Designing a minibinder for a bacterial putative Se/S carrier protein-like domain

The target is a bacterial putative Se/S carrier protein-like domain-containing protein.

Target sequence: MTEYGVILFHTTSSVMRAEKLLTKADHTVKLIPTPRQFSSDCGIALRFDWSQYEQVKLVLDEARIETDAIHFLDTKRV

Starting minibinder, our first parent sequence: SDWDYYEDLSVEELKWLLRKLSDMIRSYRRRLRAARAAERRRREEEDEEELEEIEETLERLLDYYNDAMRAYRRKVRRERLRRNQ

Predicted structure:
Amino acid sequence: MTEYGVILFHTTSSVMRAEKLLTKADHTVKLIPTPRQFSSDCGIALRFDWSQYEQVKLVLDEARIETDAIHFLDTKRV
Amino acid sequence: SDWDYYEDLSVEELKWLLRKLSDMIRSYRRRLRAARAAERRRREEEDEEELEEIEETLERLLDYYNDAMRAYRRKVRRERLRRNQ
């Protein structure tokens, strides 16, 4: 079962910069509306495979991408 | 599968996403025009890298939009058919 995380951003430019970098680093990401349990300034977020959290975090930190938050996305139950 | 990309979003979520993507596409098209004008005037290598980044981003936004639109059209068609029952 695939577990997801979501990256929240302040601006759409940051979303697209992050999307590009993560895709180039071979991380599968999906552009989605910010899930309703969260709020964000721009309303668009990136969903990613939670098992890749550490690697995703490193990519974003090294590129100094400003993120609002990174959350585990609990959209499924056992 | 690629054909069911965004199938997990509701009609309302898709409408919202399409609106946001449309706004982003419009914004990047404006930036692309400005970058092309600047590149023609100066021919700086930094301007070429900026232009390429804008073009790539626009291409990916259009891909997301097409996937969302495909899902939206399927869901609206299903709703229309269900209501006519």

Nothing here is measured: every structure and every effect on binding is a prediction.

Round 1. Computed against the parent sequence, K20Y is negative for binding. The binder's K20, in helix 2, lies against target I44 and hydrogen-bonds to the backbone of C42. Tyrosine keeps I44, adds T12 and G43, and bonds to the G43 backbone instead. Elsewhere some contacts form and others go, including the salt bridge from binder D8 to target R47. Extra local contact does not guarantee a better interface, and we keep the parent.

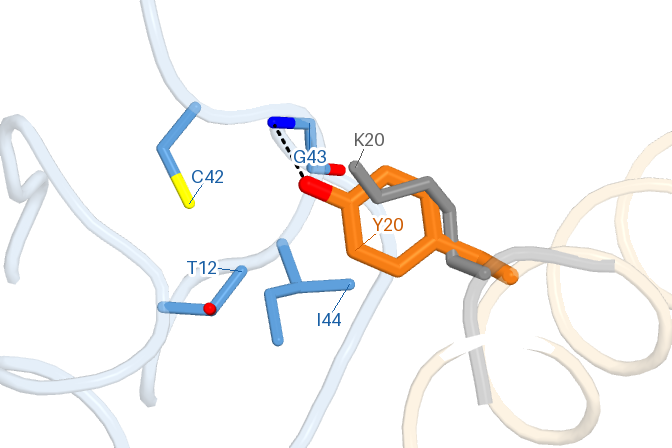
K20Y beside target T12, C42, G43 and I44, with the old side chain gray, the new one orange and target residues blue. Only one of the repeated predictions is pictured each time, with dashes for its possible hydrogen bonds; some don't hold up in repeat predictions, and the text doesn't count them.

Round 2. Following L9W, the binder is predicted to bind much more weakly. L9 sits in the loop after helix 1 and rests against target P33, a natural nonpolar partner for leucine. With tryptophan, the complex has no reliable placement. The double ring may simply be too large here, and we keep leucine.

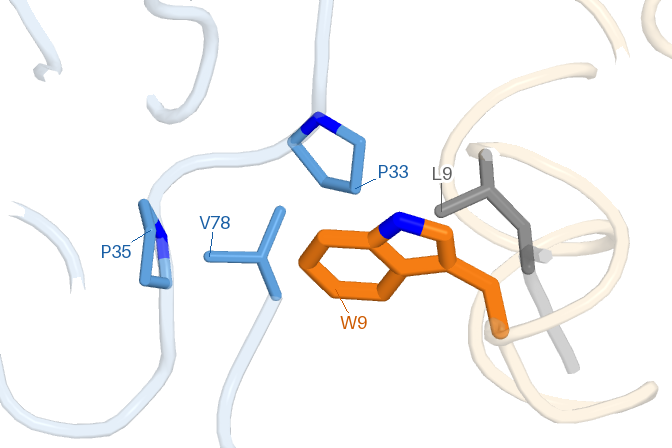
L9W with target P33, P35 and V78.

Round 3. Owing to R60Q and Y64D, the modelled complex weakens sharply. Both positions are in helix 3 and engage target E19, R60 through a salt bridge and Y64 through a hydrogen bond. R60 also bonds to target T23, and Y64 covers L31. The variant cannot be placed with confidence. Removing a positive charge and adding a negative one near a glutamate is a plausible cause, and we discard the pair.

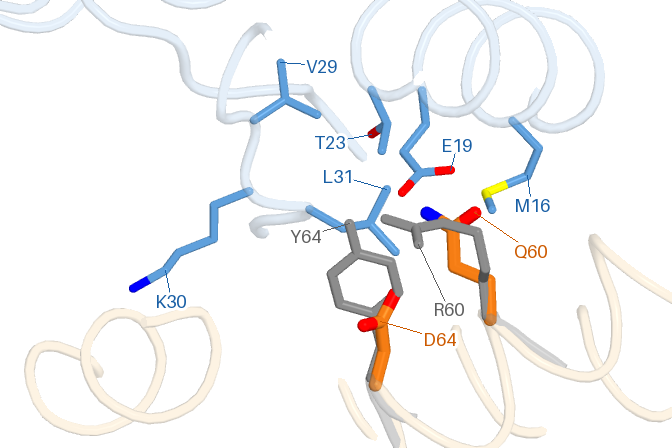
R60Q and Y64D laid onto the earlier design's pose, with target M16, E19, T23, V29, K30 and L31.

Round 4. Our calculations indicate that E56A with L61F strongly disfavors complex formation. In helix 3, E56 forms a salt bridge with the target's K20, and L61 leans on target M16. Alanine cannot make that bridge, and phenylalanine may crowd the methionine. With no dependable structure we cannot divide the blame, and neither change stays.

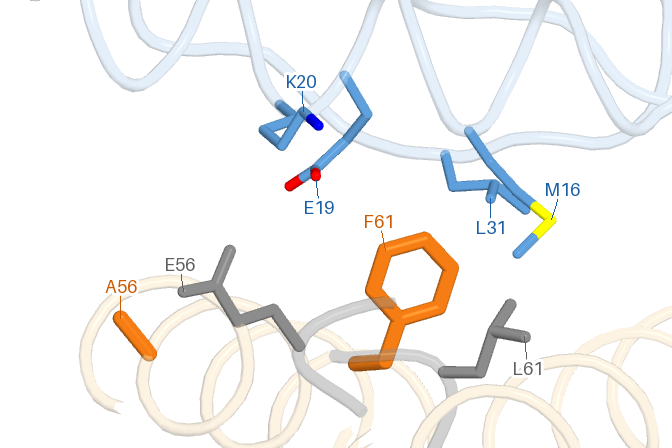
L61F and E56A with target M16, E19, K20 and L31.

Round 5. The predicted effect of Y6R with Y28L on affinity is detrimental. Y6, in helix 1, lies along target K30 and L31 and hydrogen-bonds to the L31 backbone, while Y28, in helix 2, only grazes target S13 and M16. The variant's position is uncertain. Trading a ring for a positive charge beside K30 looks unfavorable, though Y28L may contribute too. The parent stands.

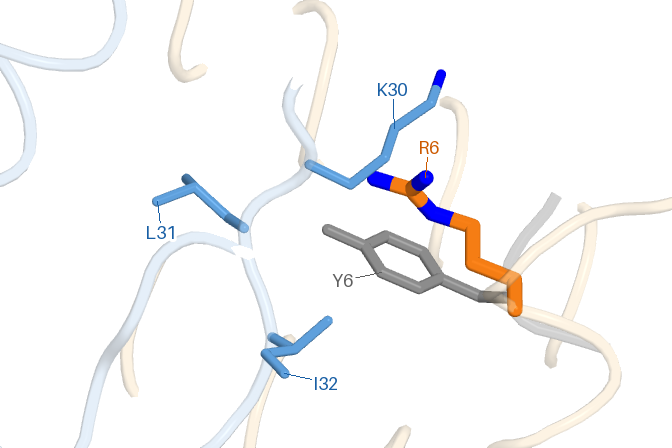
Y6R with target K30, L31 and I32.

Round 6. Once W16R and Y64H are in place, the binder is expected to hold the target more loosely. W16, in helix 2, covers target P33, and aromatic rings pair well with proline. Arginine gives up that ring, while histidine is shorter than Y64 and may not reach target E19. No clear binding mode emerges to test either idea, and we drop both.

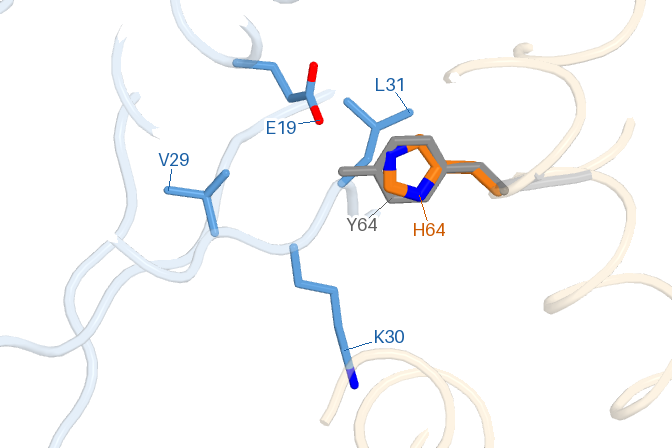
Y64H laid onto the earlier design's pose, with target E19, V29, K30 and L31.

Round 7. Computed against the parent sequence, D8E with Y64R is strongly negative for binding. D8, in helix 1, pairs with target R47, and glutamate keeps its charge on a longer arm. Arginine at 64 could in principle pair with target E19, but it lacks the ring that covers L31. Although the charges look sensible, the model finds no convincing arrangement, and we keep the parent.

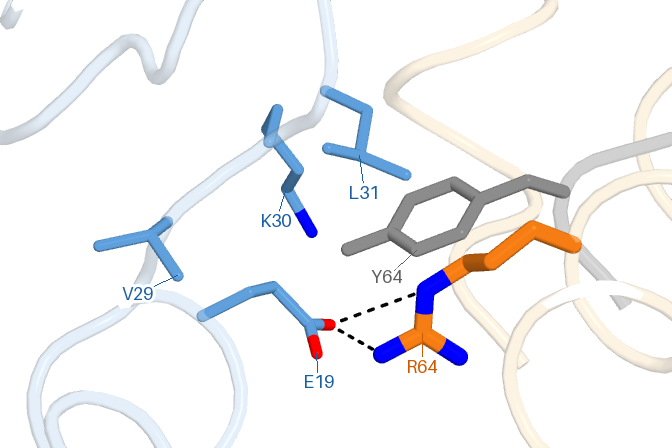
Y64R with target E19, V29, K30 and L31.

Round 8. Following W16M, the binder is predicted to bind more weakly. Where tryptophan covers target P33, methionine makes no lasting contact, and the binder shifts. Its Y5 leaves target K30 for I32, P33 and R47, and its Y6 loses both K30 and the bond to the L31 backbone. Being nonpolar is apparently not enough at position 16, so tryptophan stays.

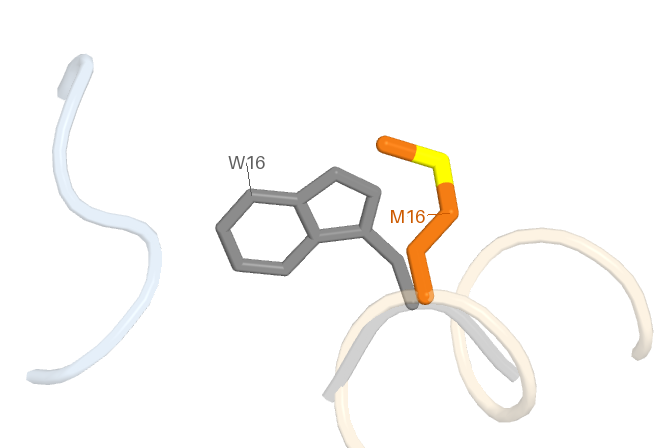
W16M with the old binder laid onto the new pose, where no target residue is close enough to be drawn.

Round 9. Owing to K20Q, the modelled complex weakens. Glutamine in the binder still touches target I44 but lacks lysine's hydrogen bond to the C42 backbone. Binder Y64 gains target K30, while the Y6 contact with L31 and the D8 bridge to R47 disappear, as in round 1. Lysine seems to suit this parent better than either replacement, and we retain it.

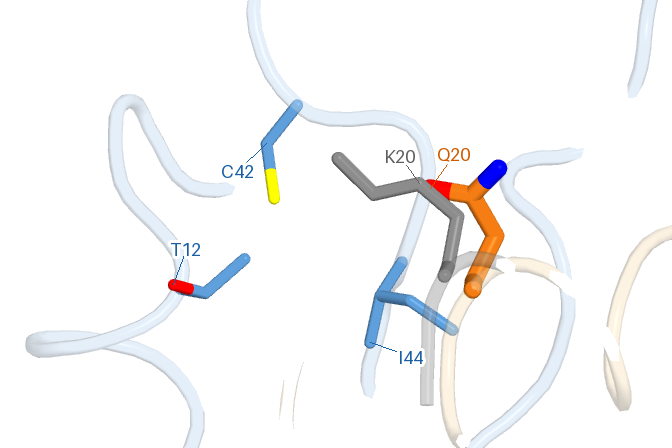
K20Q with target T12, C42 and I44.

Round 10. Our calculations indicate that L17K with L21H strongly disfavors complex formation. Both leucines are in helix 2, where L17 meets target P33 and L21 just brushes L31. The variant has no trustworthy placement. Polar groups are probably costly to bury against this nonpolar stretch, though we cannot separate the two changes. We discard them.

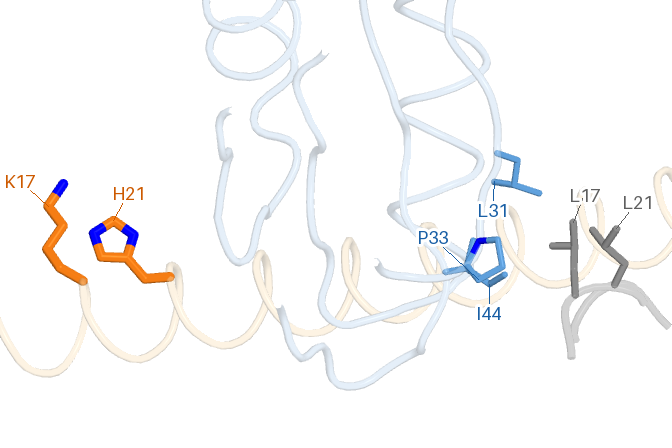
L17K and L21H laid onto the earlier design's pose, with target L31, P33 and I44.

Round 11. The predicted effect of Y5F with L61F on affinity is severely detrimental. Y5, in helix 1, lies against target K30, and phenylalanine removes only its hydroxyl. L61F again puts a ring where leucine meets target M16, and again the docking is unresolved. Suspicion falls on the change shared with round 4, but it is never tested alone. The parent remains.

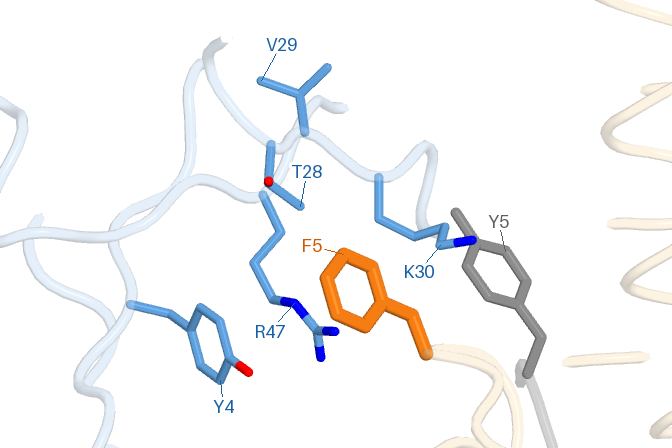
Y5F with target Y4, T28, V29, K30 and R47.

Round 12. Once W16Q is in place, the binder is expected to hold the target more loosely. Glutamine is smaller and more polar than tryptophan, and the model cannot settle where the variant sits. Taken with methionine in round 8, this suggests that target P33 is best covered by a broad ring. We keep W16.

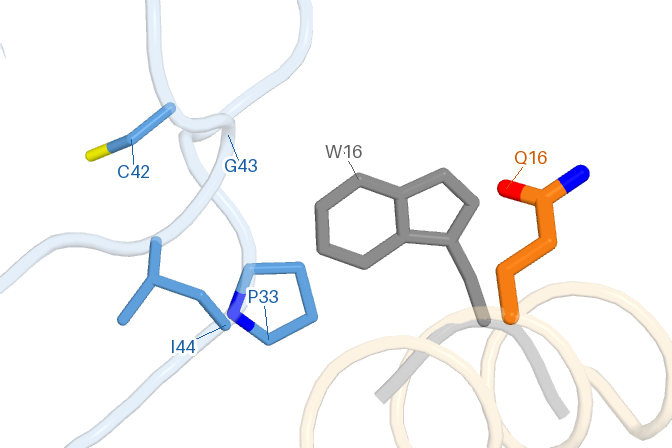
W16Q laid onto the earlier design's pose, with target P33, C42, G43 and I44.

Round 13. Computed against the parent sequence, L61R is strongly negative for binding. Leucine's nonpolar contact with target M16 gives way to a long, charged side chain, and no reliable complex results. Target E19 is nearby but evidently does not compensate. This change comes alone, so it shows that position 61 matters, probably as a snug nonpolar fit. Leucine stays.

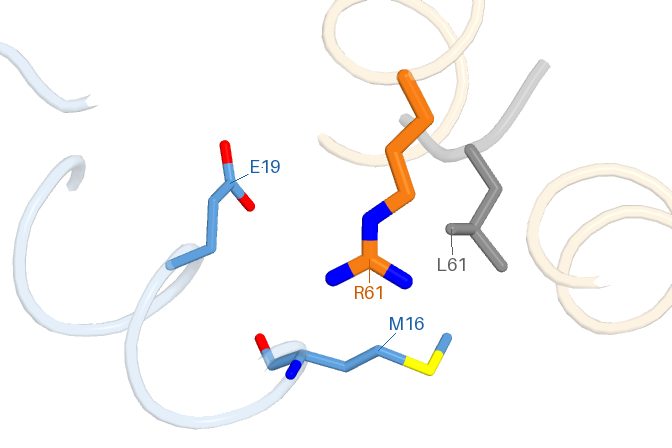
L61R with target M16 and E19.

Round 14. Following R60Q and Y64W, the binder is predicted to bind much more weakly. Position 64 stays aromatic, but it grows and loses the hydroxyl suited to target E19, while glutamine at 60 cannot form the salt bridge. The placement is again uncertain. As in round 3, both partners of E19 are altered at once, which may explain the loss. We keep the parent.

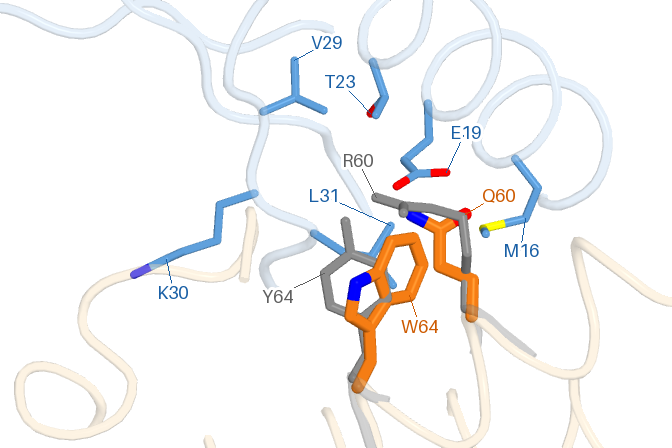
Y64W and R60Q laid onto the earlier design's pose, with target M16, E19, T23, V29, K30 and L31.

Round 15. Owing to L17F and M24A, the modelled complex strengthens. In helix 2, leucine at 17 reaches only target P33, whereas phenylalanine spans L31, I32, P33 and I44. Alanine at 24 gives up methionine's contact with target M16 and only skims T12. The binder shifts, and its E13 pairs with target R36, its Y5 meets I32 and its Y64 meets K30. It loses the Y6 contact with L31, the D8 bridge to R47 and its K20 bond to C42. Filling the nonpolar patch plausibly outweighs these losses, though alanine may help by making room. This variant becomes the parent sequence.

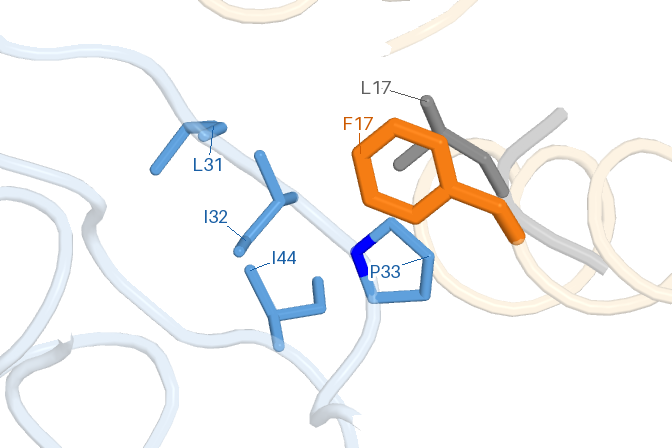
L17F with target L31, I32, P33 and I44.

Round 16. Our calculations indicate that T57I favors complex formation. Position 57, in helix 3, touches target M16 before and after, but isoleucine replaces a hydroxyl with more hydrocarbon and suits a helix better. That likely makes a better match for methionine. The gain comes despite a lost salt bridge between binder E53 and the target's K20, and we carry T57I forward.

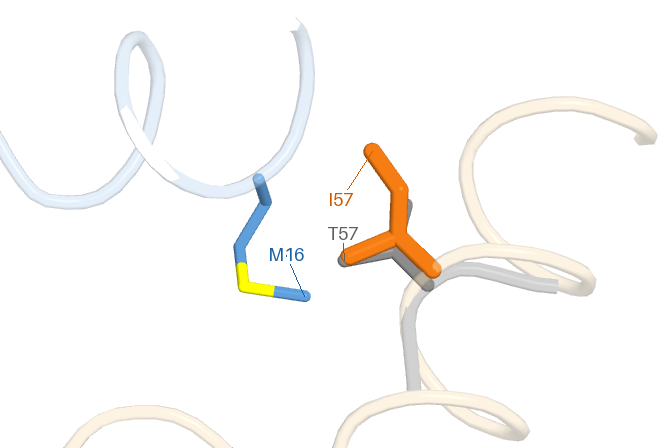
T57I with target M16.

Round 17. The predicted effect of K20Q with E44T on affinity is beneficial. Binder position 20 touches target I44 as either lysine or glutamine, and loop position 44 of the binder has no persistent target contact before or after, so the contacts do not explain the gain. Unlike in round 9, the parent's lysine has no C42 bond left to lose, which may make glutamine easier to accept. We cannot credit either change alone, and we keep both.

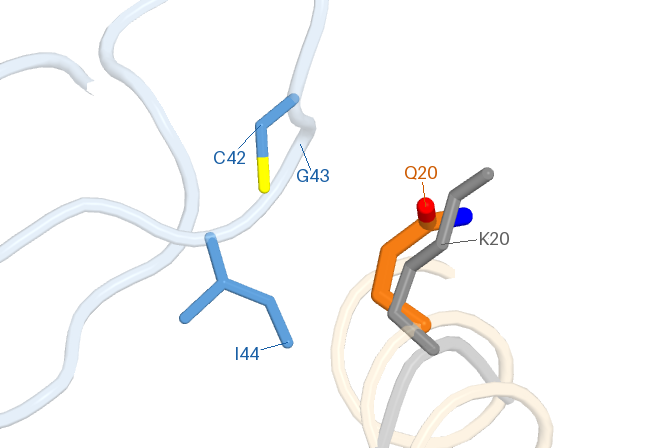
K20Q with target C42, G43 and I44.

The best design overall carries L17F, K20Q, M24A, E44T and T57I. It is predicted to bind far better than the start, with a confidently modelled interface.

Final sequence: SDWDYYEDLSVEELKWFLRQLSDAIRSYRRRLRAARAAERRRRTEEDEEELEEIEEILERLLDYYNDAMRAYRRKVRRERLRRNQ

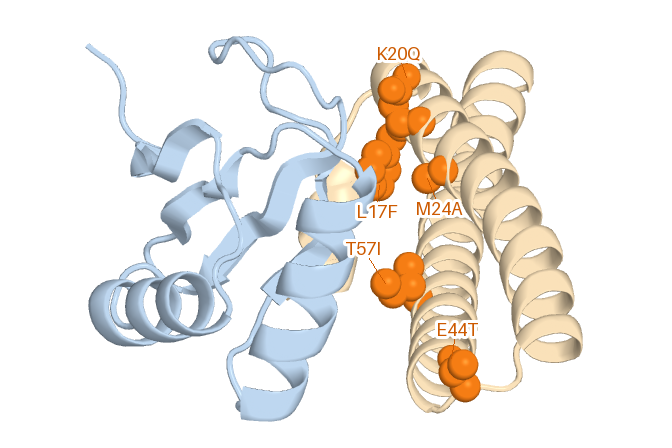
The whole final complex, with the target pale blue, the binder pale orange and side chains that differ from the start as orange spheres.

So what does this target want? The predictions favor nonpolar cover over its L31, I32, P33 and I44, supplied by binder F17 and W16 with the smaller L9 alongside. Binder Q20 also rests on I44, though it is favored only in the later background and together with E44T. Y5 and Y6 lie along target K30, with Y6 bonding to the L31 backbone. At target M16, the predictions favor the aliphatic side chains I57 and L61.

Polar contacts complete the modelled interface. Binder R60 and Y64 hold target E19, and every variant that alters them fares worse, although always with two changes at once. Acidic residues meet the target's basic ones: binder D2 pairs with R47, E53 with R17, and E56 with K20 and K24. Some salt bridges come and go as the design improves, so they look more negotiable than the nonpolar contacts.

The predictions argue against tryptophan at 9, methionine or glutamine at 16, and arginine at 61. On the weaker evidence of paired changes, they also discourage phenylalanine at 61, arginine at 6, polar residues at 17 and 21, and disturbing the partners of target E19.